Mutating a nanobody against a Streptomyces SRPBCC family protein

The target, an SRPBCC family protein from Streptomyces: MAHQLRPVGLDFVETAPVRLVFGRETRAAPETVFRALAEDVAGWSRWMTGVRSARPTEGGREVRLRGGVRFAETVIVSTAPEVYAYRVDTANVPGARAWLEEWHLTPYGTGTRVRMTFAMDGTAPFRAVCRLAAPGMGRAIREGIRALDAGL

The starting binder, a nanobody: QVQLVETGGGLVQPGGSLRLSCTASGFLFQGYLMNWVRQAPGKGLEWLSGISGFGKKTSYADSVKGRFTISRDNAKNTLYLQMNSLQPDDTAVYFCARSDGGDITDSLDALDYWGQGTQVTVSS

Backbone model:
Amino acid sequence: MAHQLRPVGLDFVETAPVRLVFGRETRAAPETVFRALAEDVAGWSRWMTGVRSARPTEGGREVRLRGGVRFAETVIVSTAPEVYAYRVDTANVPGARAWLEEWHLTPYGTGTRVRMTFAMDGTAPFRAVCRLAAPGMGRAIREGIRALDAGL
Amino acid sequence: QVQLVETGGGLVQPGGSLRLSCTASGFLFQGYLMNWVRQAPGKGLEWLSGISGFGKKTSYADSVKGRFTISRDNAKNTLYLQMNSLQPDDTAVYFCARSDGGDITDSLDALDYWGQGTQVTVSS
């Protein structure tokens, strides 16, 4: 069953009980990466492993993962080409109480250094699952960032 | 274009206090860690303090801990350094600098943009 999460602001990246940080460089320029993240929302399924579909909504996004997870999200920061962040407003993930994701892009030569942060809170079982899933989440994020080198 | 402009330096007597400001423009201020660094005459750069984007975390070099306080006002795009109990060996050019690392670090390599600096002189 989908449920509402607590609305959080960007400062949640500093206070969340579970904070997972992943990073990788890509040859794509910061503007190209930002367009893939923020402007071509439907295109997420082409490069981000595990995304079945994504679409823009008024002020946000609707994302479906393979395996049946669903998110409705609000975009809280979209400062091109440097920072893109969104919070989860509703999800069908048991025990999730707050969830924010931040993408931070820094020039790196002609390409980009990408840092992605998951900031999450929930029940003790939810937090444990997040920590156990971290290696797989990191692999998926890094593979997605690498896909941007290929020109999508 | 990222700009960082320090103000508030000057001449102060030993034991005195001074507050430095750094006004930021050209980037999302709250999205970045901010730092203070100083360079005494003829010396290398010394990292002094760092603060997270929303100010929830701060860190200080041992040389200034207890005397200096870092803060920020994101509504004004301004970083501050309150310096108390100043001594002659605090005489230096003080720089603000930006980093985008996940955690506060005293590594100068993490600092990507710097202000021009402001002179602080502690003398009788």

The site combined a helical stretch of the target (Leu10, Asp11, Val13, Glu14, Thr15) with strand residues including Arg19, Val21, Glu82, Val83, Glu102, His104, Thr106 and Arg115. The binder's CDR2 loop met the helix, while CDR1 and CDR3 lay against the strands. Numbering is sequential along each chain, not by an antibody scheme. All structures and outcomes here were computed, and none was measured.

1. Phe54→Gln was evaluated for its effect on binding, and the prediction was strongly unfavorable. In CDR2, Phe54 had rested against the target's Leu10, Asp11 and Glu14, and the variant could not be placed reliably. A flexible, polar amide was probably a poor substitute for a broad ring on this helix.

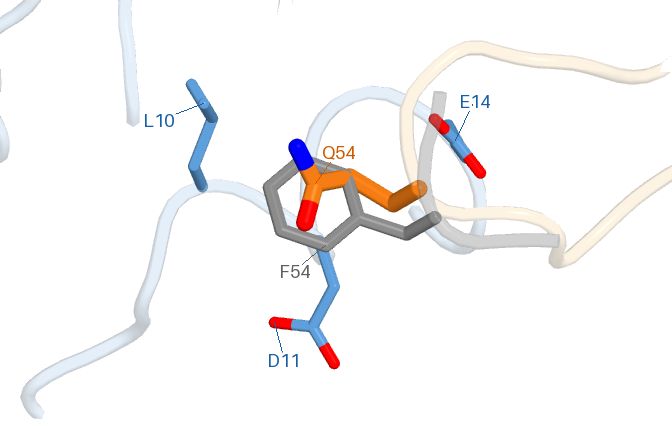
Phe54→Gln beside target Leu10, Asp11 and Glu14, with the old side chain gray, the new one orange and target residues blue. Dashes in these pictures mark polar contacts in a single prediction; the discussion ignores those that don't recur across predictions.

2. The binder carrying Gly31→Tyr/Phe54→Asn fell far short of the working design, still the starting sequence, in predicted binding. Gly31 in CDR1 had made a backbone hydrogen bond to the target's His104. No convincing complex emerged. Losing the Phe54 ring again may have been enough, so the tyrosine could not be judged separately.

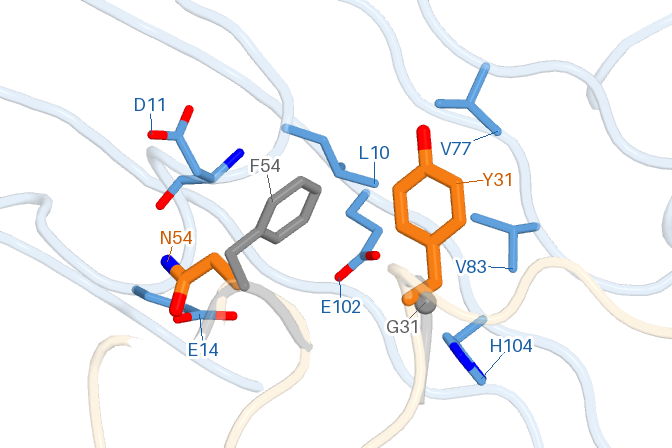
Gly31→Tyr/Phe54→Asn laid onto the earlier pose, near target Leu10, Glu14, Val83 and His104.

3. With Gly55→Trp/Lys57→His/Asp112→Leu in place, predicted binding fell sharply. The binder's Gly55 and Asp112 had only grazed the target's Glu14 and Thr106, respectively, and Lys57 had sat near the target's similarly charged Arg19. These sparse contacts did not explain why the variant lacked a dependable pose.

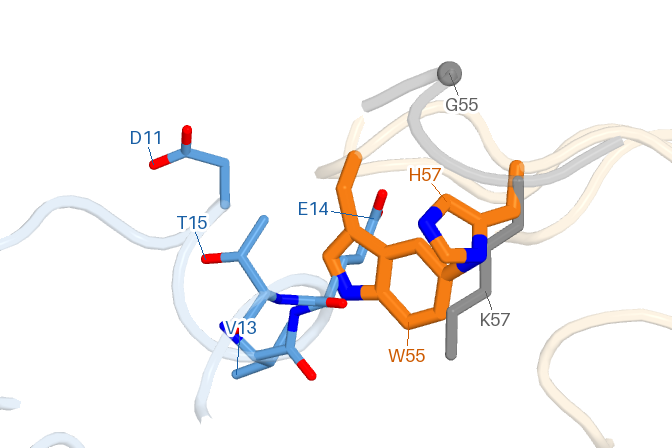
Gly55→Trp/Lys57→His laid onto the earlier pose, with target Asp11, Val13, Glu14 and Thr15.

4. Modelled binding strength for Lys56→Asp/Asp100→Trp/Asp103→Gln was far lower than for the working design. Lys56 had lain against the target's Glu14 and Thr15, Asp100 had hydrogen-bonded to its Thr106, and Asp103 had formed a salt bridge with its Arg19. The variant's placement was uncertain. An acid beside the acidic helix, added bulk or the missing charge pair could each have contributed.

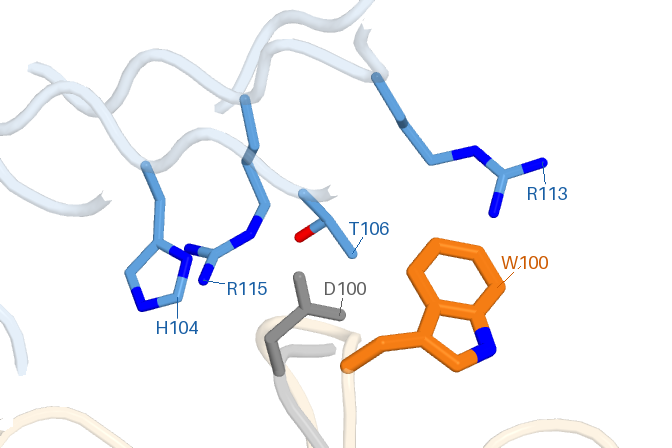
Asp100→Trp laid onto the earlier pose, among target His104, Thr106, Arg113 and Arg115.

5. For the binder carrying Gly101→Tyr/Gly102→Trp, predicted association was disfavored relative to the working design. In CDR3, Trp102 leaned on the target's Arg19, Val21 and Arg115 but lost glycine's backbone hydrogen bond to Arg19, while Tyr101 hardly engaged. The added packing apparently did not compensate, even with a new salt bridge from Lys56 to the target's Asp11.

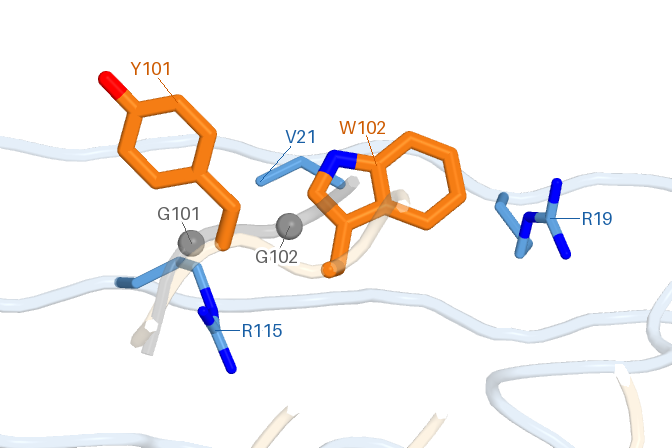
Gly101→Tyr/Gly102→Trp with target Arg19, Val21 and Arg115.

6. The mutation Gly102→Ala was made, and the predicted outcome was a large improvement. Alanine kept the backbone bond to the target's Arg19 and added packing against its Val21 and Arg115. A methyl group seemed to fill the space without disturbing the backbone. Elsewhere, Leu28 reached the target's Thr79 and Asp100 paired with its Arg113. This became the working design.

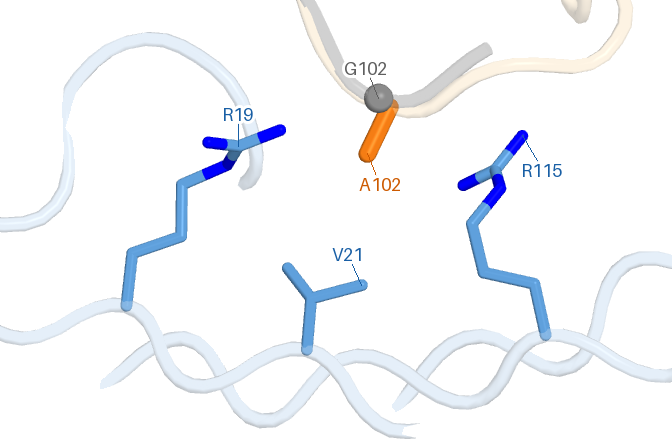
Gly102→Ala with target Arg19, Val21 and Arg115.

7. Lys57→Ser was assessed, and the computed verdict was unfavorable. Removing a positive charge near the target's Arg19 might have relieved repulsion, but serine only brushed its Glu14. The binder's Tyr32 and Ser52 also lost packing against the target's Thr106 and Glu14, respectively, which perhaps outweighed any relief.

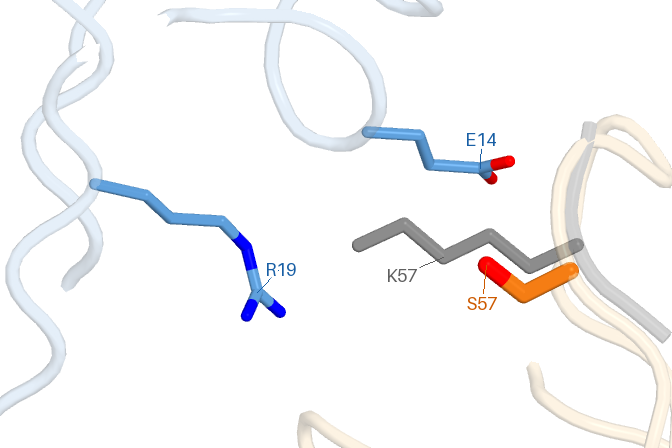
Lys57→Ser with target Glu14 and Arg19.

8. The binder carrying Gly53→Ser/Lys56→Arg underperformed the working design in modelled binding. Ser53 merely kept the backbone bond to the target's Glu14. Arg56 retained the salt bridge that Lys56 by now made with the target's Asp11, but lost packing against Asp11 and Thr15. Preserving charge may not have preserved fit, although neither mutation was tested alone.

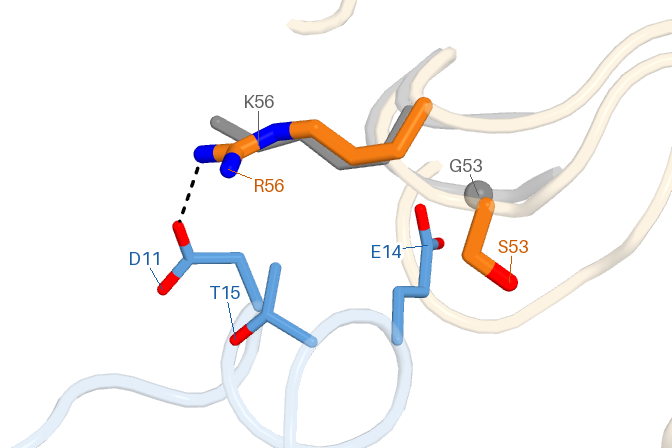
Gly53→Ser/Lys56→Arg with target Asp11, Glu14 and Thr15.

9. With Ala102→Gln in place, predicted binding dropped steeply. Glutamine touched the target's Val21 and hydrogen-bonded to its Arg115 and Thr117, but gave up the backbone bond to its Arg19. Tryptophan had lost the same bond, suggesting that larger side chains displaced this part of CDR3.

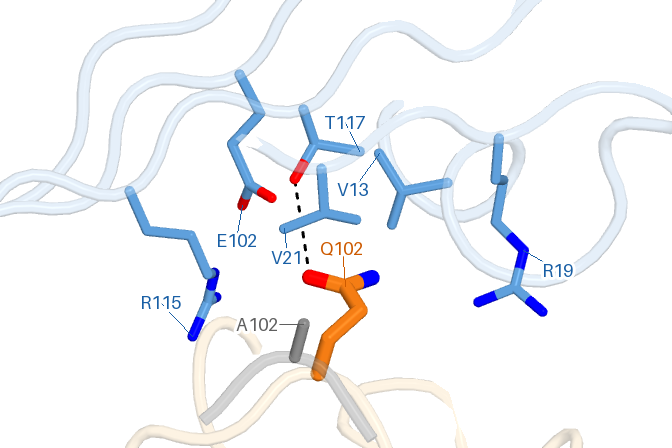
Ala102→Gln among target Arg19, Val21, Arg115 and Thr117.

10. Computed binding strength for Ser52→Asp was far below that of the working design. Serine had hydrogen-bonded to the target's Glu14, and the variant found no reliable pose. Replacing a hydroxyl donor with a carboxylate probably set two negative charges against each other.

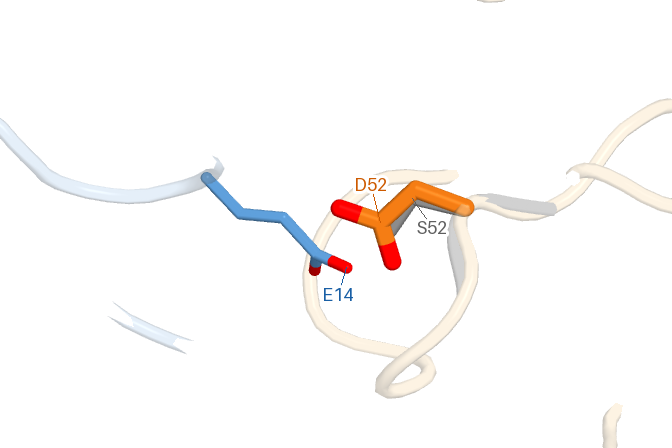
Ser52→Asp laid onto the earlier pose, beside target Glu14.

11. For Gly31→Arg/Phe54→Trp/Lys56→Asn, predicted association was strongly disfavored. The mutations put a long side chain near the target's His104, enlarged the ring facing its Leu10 and removed the charge paired with its Asp11. Without a trustworthy model of the complex, their effects could not be separated.

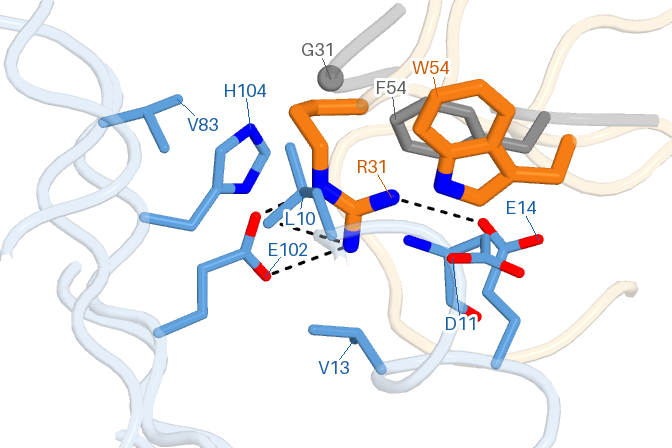
Gly31→Arg/Phe54→Trp near target Leu10, Glu14, Val83 and His104.

12. Lys56→Gly was introduced, and the result was a decline in predicted binding. The backbone bond to the target's Glu14 survived, but the salt bridge to its Asp11 and the packing along its helix disappeared. The lysine side chain therefore seemed useful in itself.

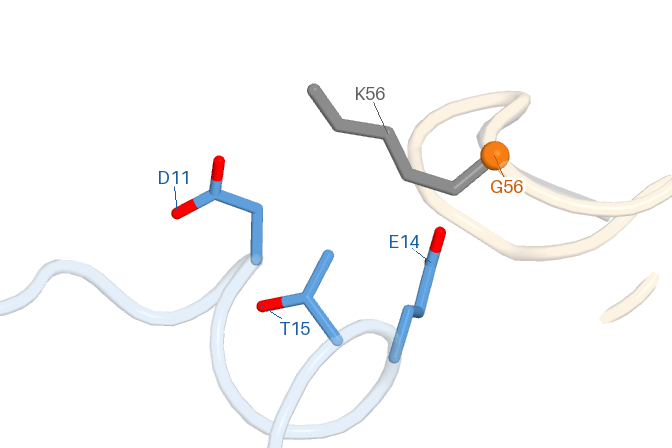
Lys56→Gly with target Asp11, Glu14 and Thr15.

13. Gly53→Tyr/Asp100→Thr was evaluated, and the prediction was favorable. Tyr53 kept the backbone bond to the target's Glu14, settled against its Leu10, Val13 and Glu102, and hydrogen-bonded to its Glu102 and Arg115. Thr100 still contacted the target's Thr106 and Arg115, but lost the Thr106 hydrogen bond and Arg113 salt bridge. A ring with a polar tip plausibly suited the junction of helix and strands, though neither mutation was isolated. Both entered the working design.

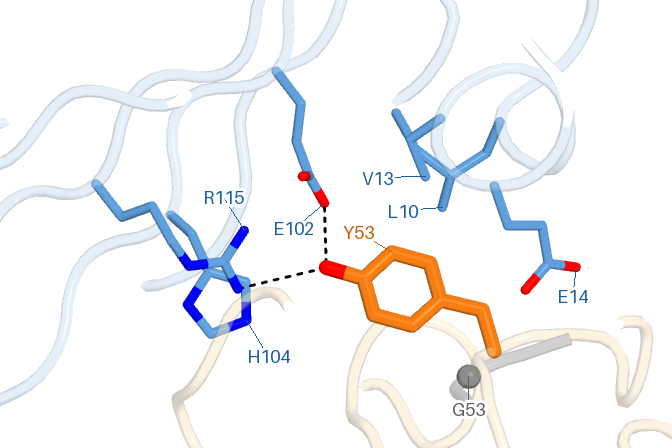
Gly53→Tyr among target Leu10, Val13, Glu14, Glu102 and Arg115.

14. The binder carrying Gly101→Tyr/Ala102→Gly trailed the working design by a wide margin in predicted binding. Tyr101 lost the backbone bond that Gly101 now made to the target's Arg115. Gly102 still bonded to the target's Arg19 but no longer pressed against its Val21 and Arg115, consistent with the methyl group's value in trial 6.

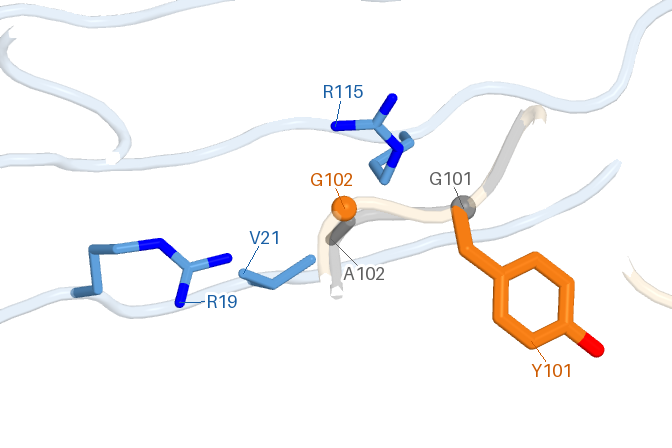
Gly101→Tyr/Ala102→Gly with target Arg19, Val21 and Arg115.

15. With Tyr32→Phe in place, predicted binding stayed about level. This CDR1 ring lost its hydrogen bond to the target's Glu82, remained against Glu82 and His104, and also reached Val83. Among other shifts, the binder's Arg98 formed a salt bridge with Glu82, possibly offsetting the missing hydroxyl. The working design kept Tyr32.

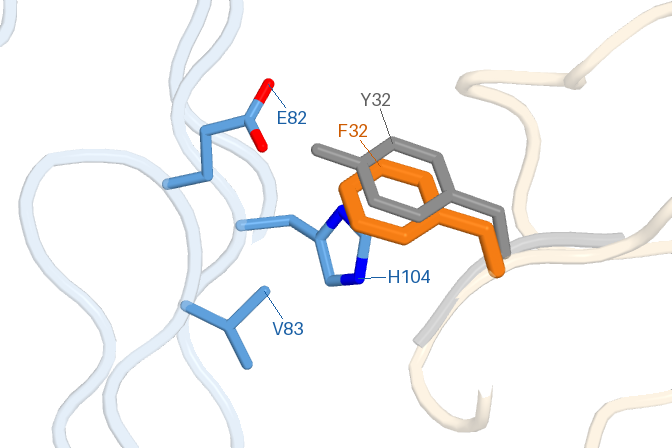
Tyr32→Phe with target Glu82, Val83 and His104.

16. Modelled binding strength for Gly31→Ala/Tyr32→Phe/Gly101→Ala was higher than for the working design. Ala31 added contact with the target's Val83 and kept the backbone bond to its His104, while Ala101 preserved the bond to its Arg115. Phe32 behaved as before. Since it had been neutral alone, the gain probably involved one or both alanines, through packing or reduced loop flexibility. All three were kept.

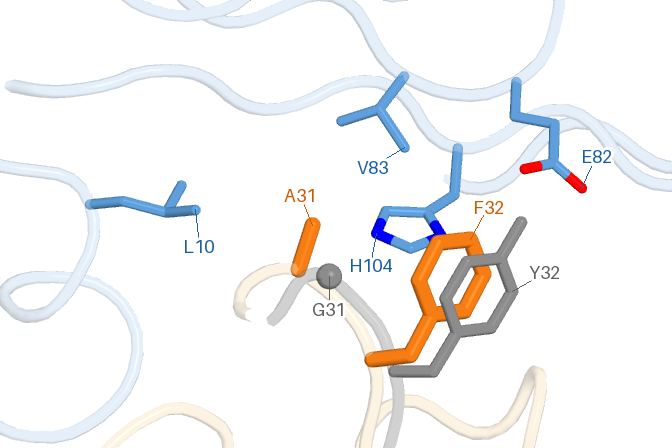
Gly31→Ala/Tyr32→Phe with target Leu10, Glu82, Val83 and His104.

The best design carried Gly31→Ala/Tyr32→Phe/Gly53→Tyr/Asp100→Thr/Gly101→Ala/Gly102→Ala. Its interface was confidently modelled, and it was predicted to bind far better than the start.

Its sequence: QVQLVETGGGLVQPGGSLRLSCTASGFLFQAFLMNWVRQAPGKGLEWLSGISYFGKKTSYADSVKGRFTISRDNAKNTLYLQMNSLQPDDTAVYFCARSTAADITDSLDALDYWGQGTQVTVSS

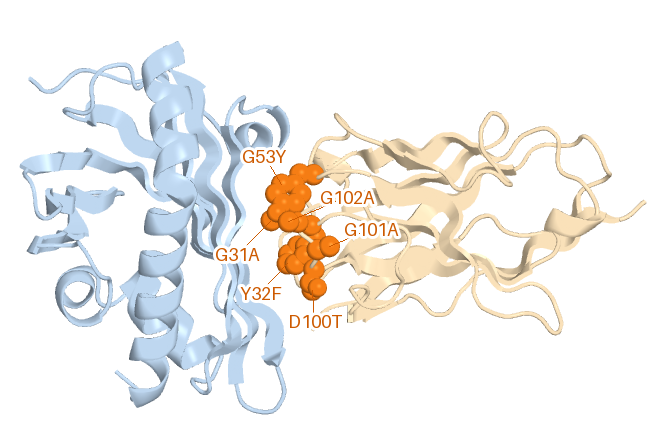
The whole final complex, with the target pale blue, the binder pale orange and side chains that differ from the start as orange spheres.

Along the target's acidic helix, the predictions favored a binder with a hydrogen-bond donor at Ser52, aromatic rings at Tyr53 and Phe54, and lysines at 56 and 57, although Lys56 retained only packing in the final model. Against the strands, they favored alanine at binder position 102, which reached the target's Val21 and Arg115 while keeping the backbone bond to its Arg19. Small residues at binder positions 31, 100 and 101 did well in combinations, and either tyrosine or phenylalanine served at 32. The binder's Arg98 and Asp103 supplied salt bridges to the target's Glu82 and Arg19, though neither was tested alone. The predictions argued against an acid at binder position 52, polar amides at 54, and bulky CDR3 side chains that cost backbone hydrogen bonds.